User: What surface of the target does this nanobody cover?

Advisor: It covers a largely hydrophobic, helical face of a TipAS antibiotic-recognition domain-containing protein from Rhodoplanes elegans. All structures and binding effects here are computed, not measured.

User: These are the sequences, each numbered sequentially, without antibody numbering.

Target: MFEAIRRHRLAHYAFLAARHVSDEATSGEMTAPDPSLHVLDLERAAVAAAWDMLAAPPASPGGLSALVDYAGEFVEKGYDWPTHWETRFYSVVMDAALSWQSRPED

Starting nanobody: QVQLQESGGGLVQPGGSLRLSCAASGSIENIFLMGWYRQPPGKQREWVATIFSNGVTLYADSVKGRFAISRDNAKNTVYLQMNDLKPEDTAVYYCNAFANLRSSWGQGTQVTVSS

Predicted structure:
């Protein structure tokens, strides 16, 4: 889980940095299609990394806590998760918690 | 927005017990989980325990078997019962709530375990 969070953080930062450079490069220039394609590729990589965090359930309660903390941190900084990511996030977190919390054998 | 008020911190001897309380108010209807974190002196904040809206509980390995998290839904209050306290449990303890992809934090309450 911690590695998946690190990969997403890095991919998101790379996207933001490239978008910032692209926005500055378009002022006073007529040829910016290549920077736009690079920004789109980095955006896709960041989105893929966001889904990769949810693709493998957290291996430990500490990893689950880190995922929850990171999900909230991202929104608090003003960023948006991909469409429908939130619904999958709650499902993944709850399923992982239930799998470690021994279910009542009743 | 969720507001959190912690209480119950203090000085205790090794082997002693302490109960922390965290009262939640505001927009509490969509709380997914509540939990406790702690920040030992000179260290980063670390996760301690979590209770989910359905009553499932999770604990860090360092406190499992010694600490118990519980909830009183009538009072919107989460408790951390800390037993067999050790000097390494010395920290500022923070209450946390997670709702609508947002974390809310309390101010913290000091717990000191010293002979």
């Amino acid at each position: 889980m911690f590695e998946a969070i690190r990969r997403h953080r890095l991919a998101h930062y790379a996207f933001l940095a490239a978008r910032h450079v692209s926005d500055e490069a378009t002022s006073g220039e007529m040829t910016a299609p290549d920077p736009s394609l690079h920004v789109l590729d980095l955006e896709r990589a960041a989105v893929a990394a966001a889904w990769d965090m949810l693709a493998a359930p957290p291996a430990s309660p500490g990893g689950l806590s880190a995922l929850v903390d990171y999900a909230g941190e991202f929104v608090e900084k003003g960023y948006d998760w991909p469409t429908h990511w939130e619904t999958r996030f709650y499902s993944v977190v709850m399923d992982a918690a239930l799998s470690w919390q021994s279910r009542p054998e009743d | 927005q969720v507001q959190l008020q912690e209480s119950g911190g203090g000085l205790v001897q090794p082997g002693g017990s302490l109960r922390l309380s965290c009262a939640a108010s505001g927009s509490i209807e969509n709380i997914f989980l509540m939990g406790w974190y702690r920040q030992p002196p000179g260290k980063q904040r670390e996760w301690v325990a979590t209770i989910f809206s359905n009553g499932v509980t999770l604990y860090a390995d360092s406190v499992k078997g010694r600490f118990a998290i519980s909830r009183d839904n009538a009072k919107n209050t989460v408790y951390l019962q800390m037993n067999d306290l050790k000097p390494e449990d010395t920290a500022v303890y923070y209450c946390n709530a997670f709702a609508n992809l947002r974390s809310s934090w309390g101010q913290g309450t000091q717990v000191t375990v010293s002979s």

The starting design is the current lead. Its CDR3 residue Asn100 grazes target Tyr90, while Leu101 packs against target Val75, Glu86 and Phe89 and makes a backbone hydrogen bond to Tyr90. Does N100M/L101F outperform it?

Advisor: No, predicted performance is on par. Met100 still grazes Tyr90, and Phe101 adds target Ala71, Trp81 and Trp85. Losing the hydrogen bond and two neighboring contacts may offset that gain. The lead stays.

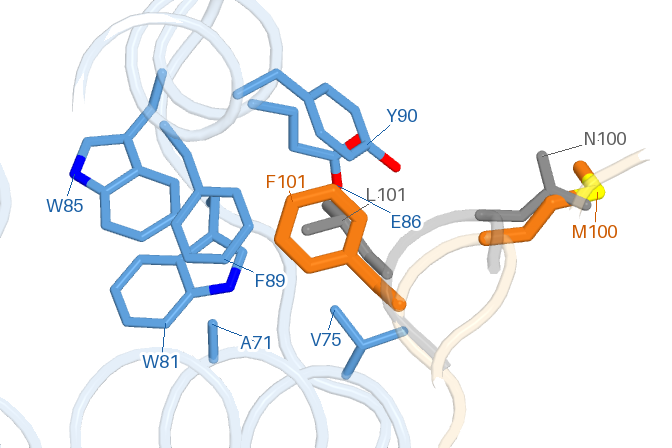
N100M/L101F near target Val75, Trp81 and Phe89, with old side chains gray, new ones orange and target residues blue. Each close-up shows one of several predicted models, with close polar atoms joined by dashes; the text counts only contacts that most of the models share.

User: Binder Phe98, in CDR3, lies against target Val68, Gly72, Phe89 and Tyr90. What is the expected effect of F98L/N100S?

Advisor: It is expected to diminish binding. Leu98 keeps only Phe89, and Ser100 brushes target Glu86 and Tyr90. Leucine probably covers this patch less well than a flat ring.

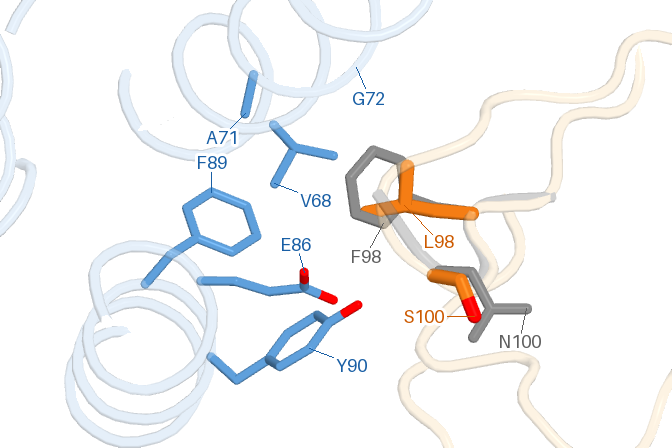
F98L/N100S near target Val68, Phe89 and Tyr90.

User: Binder Thr57, in CDR2, has no steady contact. What happens to affinity with T57Y/L101Y?

Advisor: Predicted affinity falls sharply, with no reliable binding pose. The Tyr101 hydroxyl may suit its greasy surroundings poorly, though Tyr57 could also be responsible.

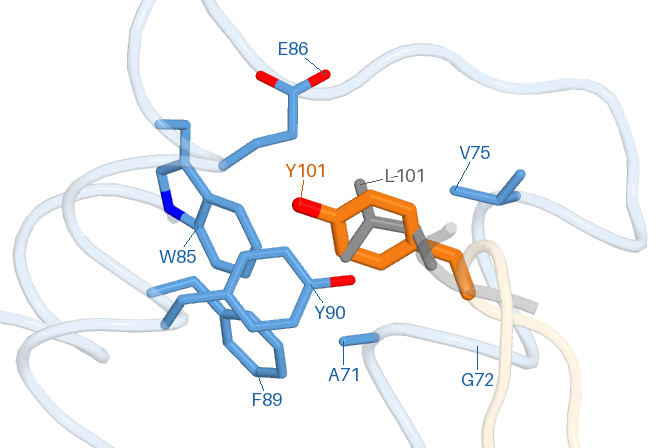
L101Y near target Val75, Trp85 and Phe89.

User: Binder Arg102, in CDR3, touches target Val75. How does F98W/R102I rank against the current lead?

Advisor: Far below it in predicted binding, and its placement is uncertain. Tryptophan may be too bulky against target Gly72, but its effect is not isolated.

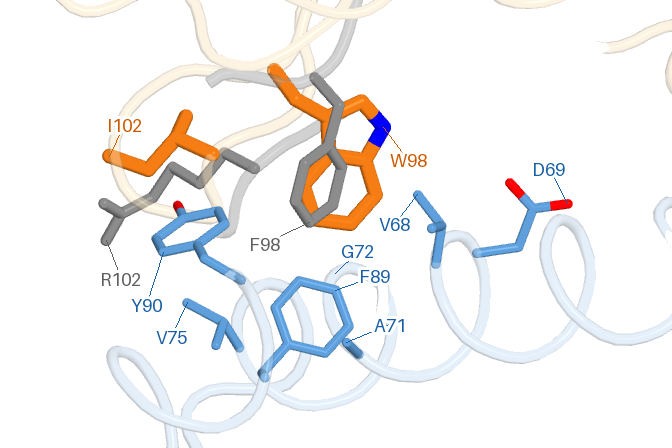
F98W/R102I near target Val68, Gly72 and Val75.

User: Binder Phe32 in CDR1 and Phe52 in CDR2 share target Val93 and Met94, and touch Tyr90 and Ala97 respectively. Does F32P/F52Q weaken binding?

Advisor: Yes, greatly in the prediction, which settles on no pose. Removing both rings probably strips the cover from this hydrophobic patch, and proline may distort the loop.

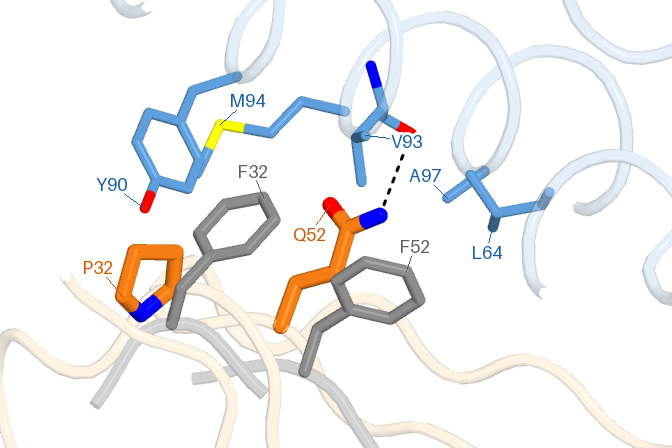
F32P/F52Q near target Tyr90, Val93 and Met94.

User: Binder Val56, in CDR2, contacts target Ala97 and Gln101. Is it correct that V56R/L101W outperforms the current lead?

Advisor: No, it is predicted to underperform badly, without a dependable pose. Arginine brings charge to a largely nonpolar contact and tryptophan adds bulk; either could interfere.

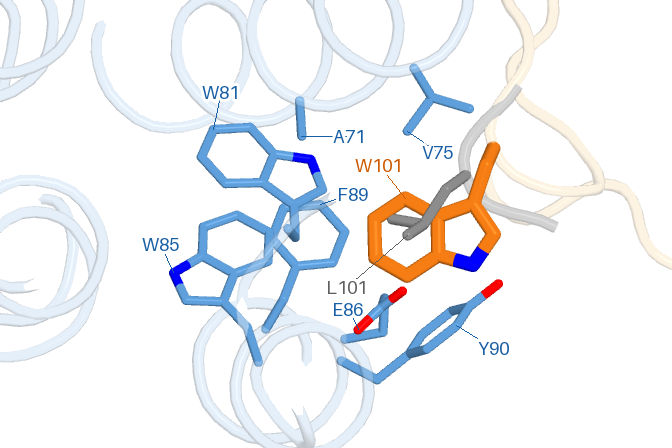
L101W near target Val75, Trp81 and Phe89.

User: What should I expect from F32L/L101E, at the binder positions facing target Met94 and Phe89?

Advisor: Much weaker predicted binding and no clear pose. Glu101 would sit among hydrophobic residues and near acidic target Glu86, a likely penalty, while Leu32 gives up a ring.

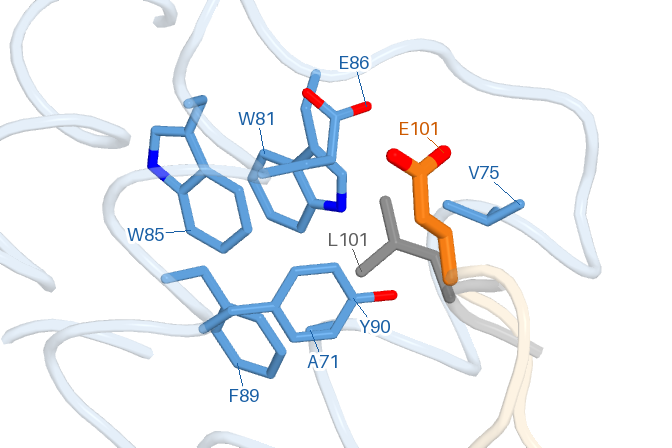
L101E near target Val75, Glu86 and Phe89.

User: Binder Leu58, in CDR2, nestles against target Pro61, Leu64, Ala97 and Trp100. What does L58E/L101E do to affinity?

Advisor: Modelled affinity drops steeply, and the complex is unresolved. Burying two carboxylates in place of leucines is probably costly.

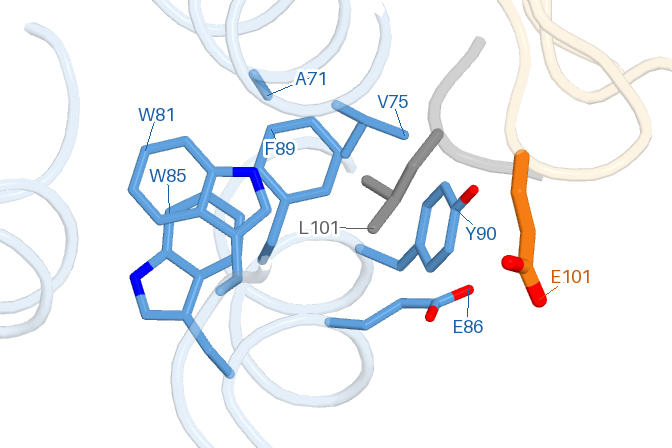
L101E, laid onto the earlier design's pose, near target Glu86 and Phe89.

User: Binder Tyr59, in CDR2, only skims target Pro61. Where does Y59R/F98Y rank?

Advisor: Far below the lead in the prediction, with no trustworthy pose. The added hydroxyl at binder position 98 may fit poorly, though Arg59 could contribute.

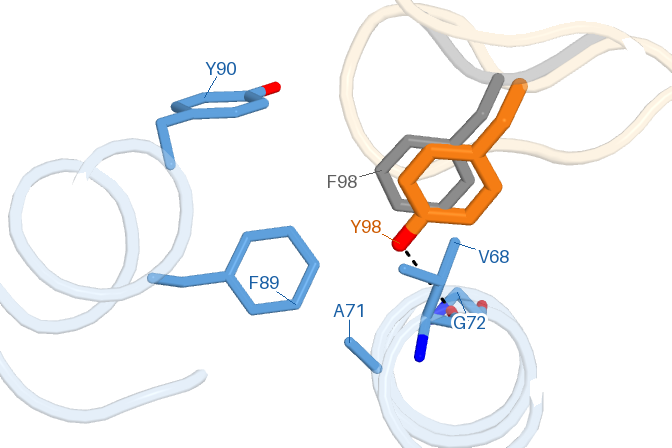
F98Y near target Val68, Gly72 and Phe89.

User: Does V56T/F98Y, at the contacts with target Ala97 and Val68, weaken binding?

Advisor: Yes, the predicted loss is large, and no pose is convincing. Tyr98 now fares badly with two different partners, which casts suspicion on it without isolating it.

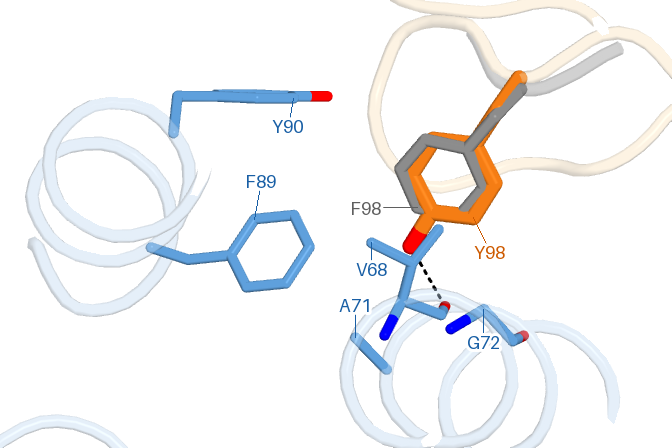
F98Y beside target Val68, Phe89 and Tyr90.

User: Does Y59F/N100S, changing two light contacts with target Pro61 and Tyr90, outperform the current lead?

Advisor: No, it is predicted to be level, so the lead stays. Phe59 still skims Pro61, and Ser100 makes a backbone hydrogen bond to Tyr90. Serine's apparent harmlessness here points to Leu98 as the problem in F98L/N100S.

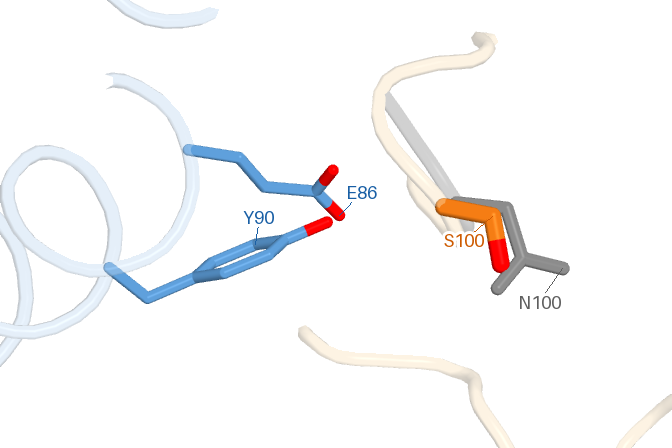
N100S near target Glu86 and Tyr90.

User: What is the expected effect of N100L/L101K, beside target Tyr90 and Phe89?

Advisor: Binding is expected to diminish greatly, with no firm pose. Lys101 seems the likelier cause, since it puts a charge into a mostly nonpolar pocket.

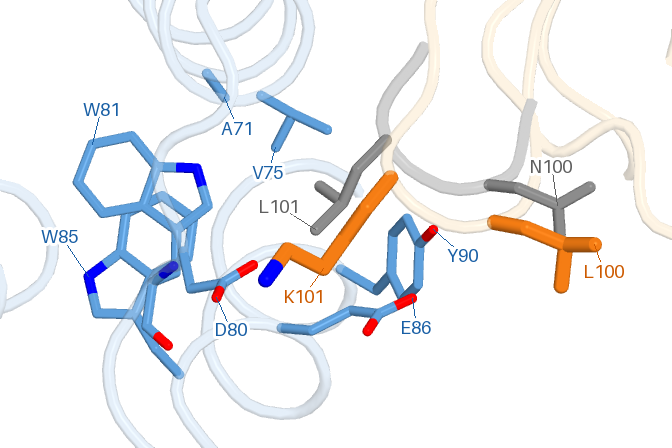
N100L/L101K near target Val75, Glu86 and Tyr90.

User: Binder Asn54, in CDR2, rests on target Met94. What happens to affinity with N54L/F98A?

Advisor: Computed affinity falls a long way, and the binder cannot be placed reliably. Alanine probably leaves a gap where the ring sat; the role of Leu54 is unknown.

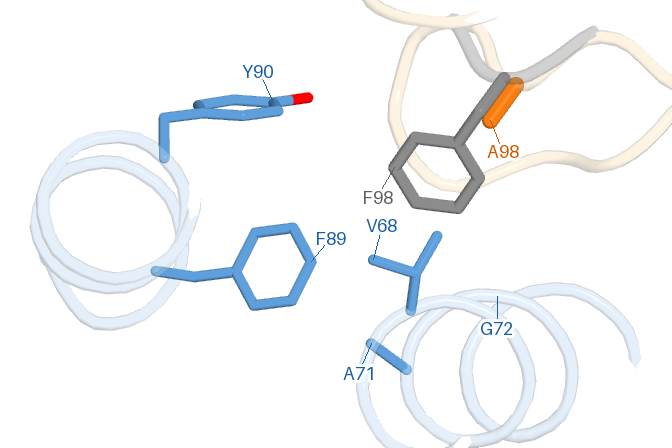
F98A near target Val68, Gly72 and Phe89.

User: Binder Ser53 in CDR2 and Ser103 in CDR3 have no steady contacts. How does S53F/S103R rank?

Advisor: Above the lead in predicted binding, so it becomes the current lead. Phe53 settles against target Met94. Arg103 forms salt bridges with target Asp69 and Glu76, touches Glu73 and makes a backbone hydrogen bond to Glu76. Both plausibly help, one covering a hydrophobic side chain and the other complementing an acidic strip.

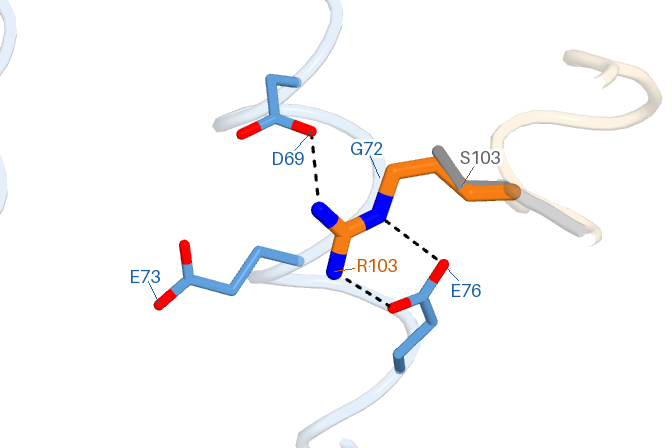
S103R near target Asp69, Glu73 and Glu76.

User: Binder Val56 meets target Ala97 and Gln101, while Ala99, in CDR3, has no steady partner. Does V56I/A99K weaken binding?

Advisor: No, it is predicted to strengthen it, and both substitutions carry forward. Ile56 keeps those contacts and reaches target Leu98, perhaps thanks to its extra carbon. Lys99 makes no steady contact, though its charge might suit the acidic surface.

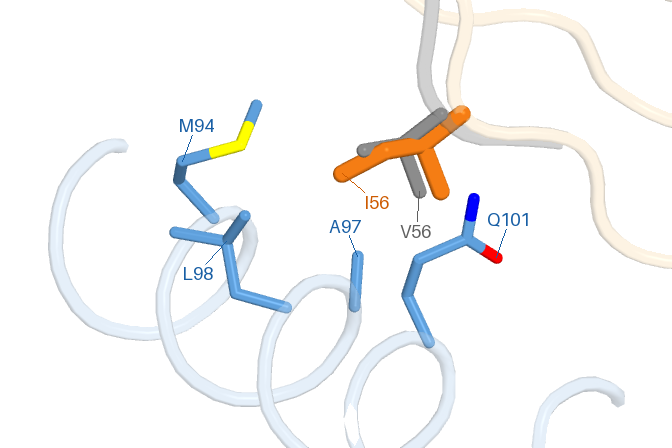
V56I near target Ala97, Leu98 and Gln101.

User: Binder Leu33, in CDR1, lies on target Val68, and Leu101 still faces target Val75 and Phe89. Does L33K/L101M outperform the current lead?

Advisor: Yes, in the prediction, and it takes over as lead. Met101 packs against target Ala71, Val75, Glu86, Phe89 and Tyr90, though without the backbone hydrogen bond. Lys33 hardly reaches Val68, and binder Tyr37 loses its hydrogen bond to target Ser65. Flexible methionine may fit the pocket better, but the contacts do not fully explain the gain.

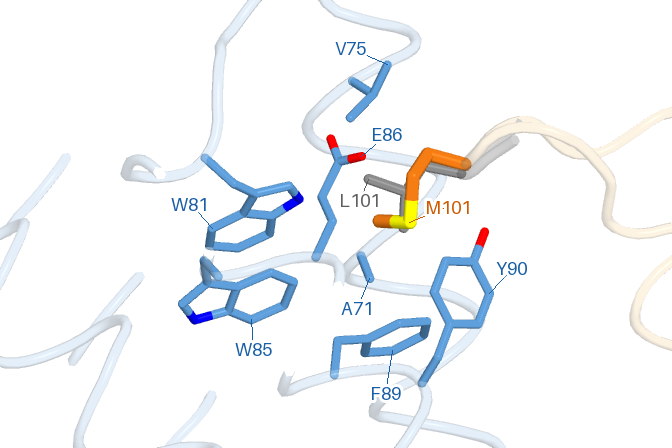
L101M near target Ala71, Val75 and Phe89.

User: Binder Phe53 covers target Met94, and Arg103 pairs with target Asp69 and Glu76. What do you expect from F53M/R103K?

Advisor: Weaker predicted binding, so the lead stays. Met53 has no steady contact, and binder Arg102 leaves target Val75. Lys103 makes hydrogen bonds with Asp69 and Glu76 but neither salt bridge. Arginine's broad guanidinium may span the acids better, though the lost ring could matter too.

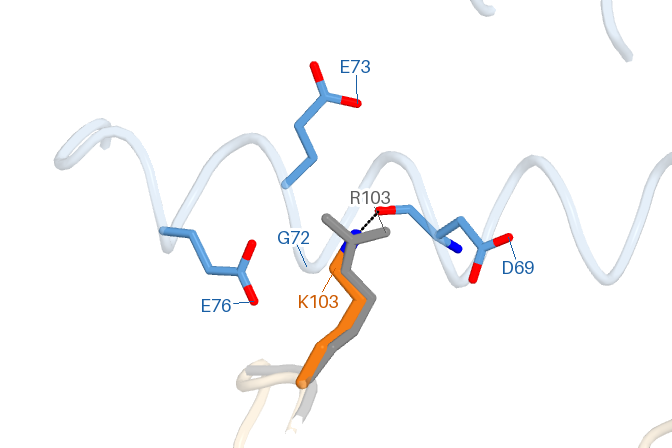
R103K near target Asp69, Gly72 and Glu76.

User: Binder Asn54 now just brushes target Met94, and Phe98 keeps its original contacts. What happens to affinity with N54D/F98Y?

Advisor: Predicted affinity falls sharply. Asp54 still brushes Met94. Tyr98 hydrogen-bonds to the backbone of target Val68 and Gly72 but loses Phe89 and Tyr90, and binder Arg102 slips off target Val75. The hydroxyl may draw the ring away from its aromatic partners, consistent with the other Tyr98 designs.

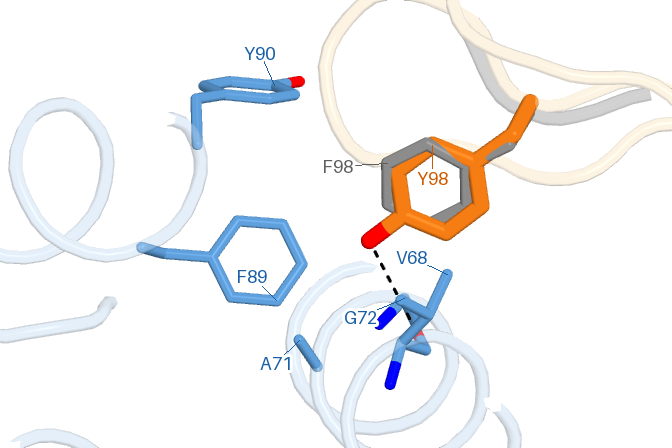
F98Y near target Val68, Gly72 and Tyr90.

User: Which design is best overall, and what does this target want?

Advisor: The best carries L33K/S53F/V56I/A99K/L101M/S103R. It is predicted to bind far better than the start, with a confidently modelled interface.

Final nanobody: QVQLQESGGGLVQPGGSLRLSCAASGSIENIFKMGWYRQPPGKQREWVATIFFNGITLYADSVKGRFAISRDNAKNTVYLQMNDLKPEDTAVYYCNAFKNMRRSWGQGTQVTVSS

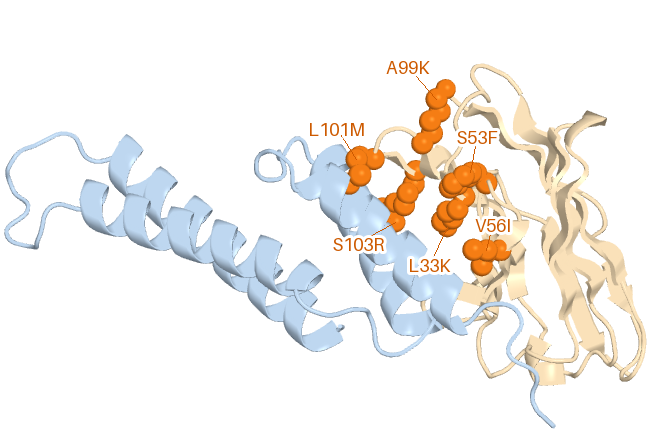
The final complex, with the target pale blue, the binder pale orange and side chains that differ from the start as orange spheres.

Advisor: The predictions favor broad hydrophobic coverage with positive charge at the acidic edge. They favor phenylalanine at binder position 98, between target Val68, Gly72, Phe89 and Tyr90, and a nonpolar residue at 101, with methionine in the best design. Binder Phe32, Phe52 and Phe53 gather around target Met94, while Ile56 and Leu58 extend the cover toward target Leu98 and Trp100. Arginine suits binder position 103, facing target Asp69 and Glu76. Framework Tyr37 and Trp47, never varied, contact target Asp69 and the stretch from Pro61 to Ser65.

Since the substitutions come in pairs, individual effects remain inferences. The predictions argue against replacing binder Phe98, even with tyrosine, against removing the rings at 32 and 52, against charge at 58 or 101, and against tyrosine or tryptophan at 101.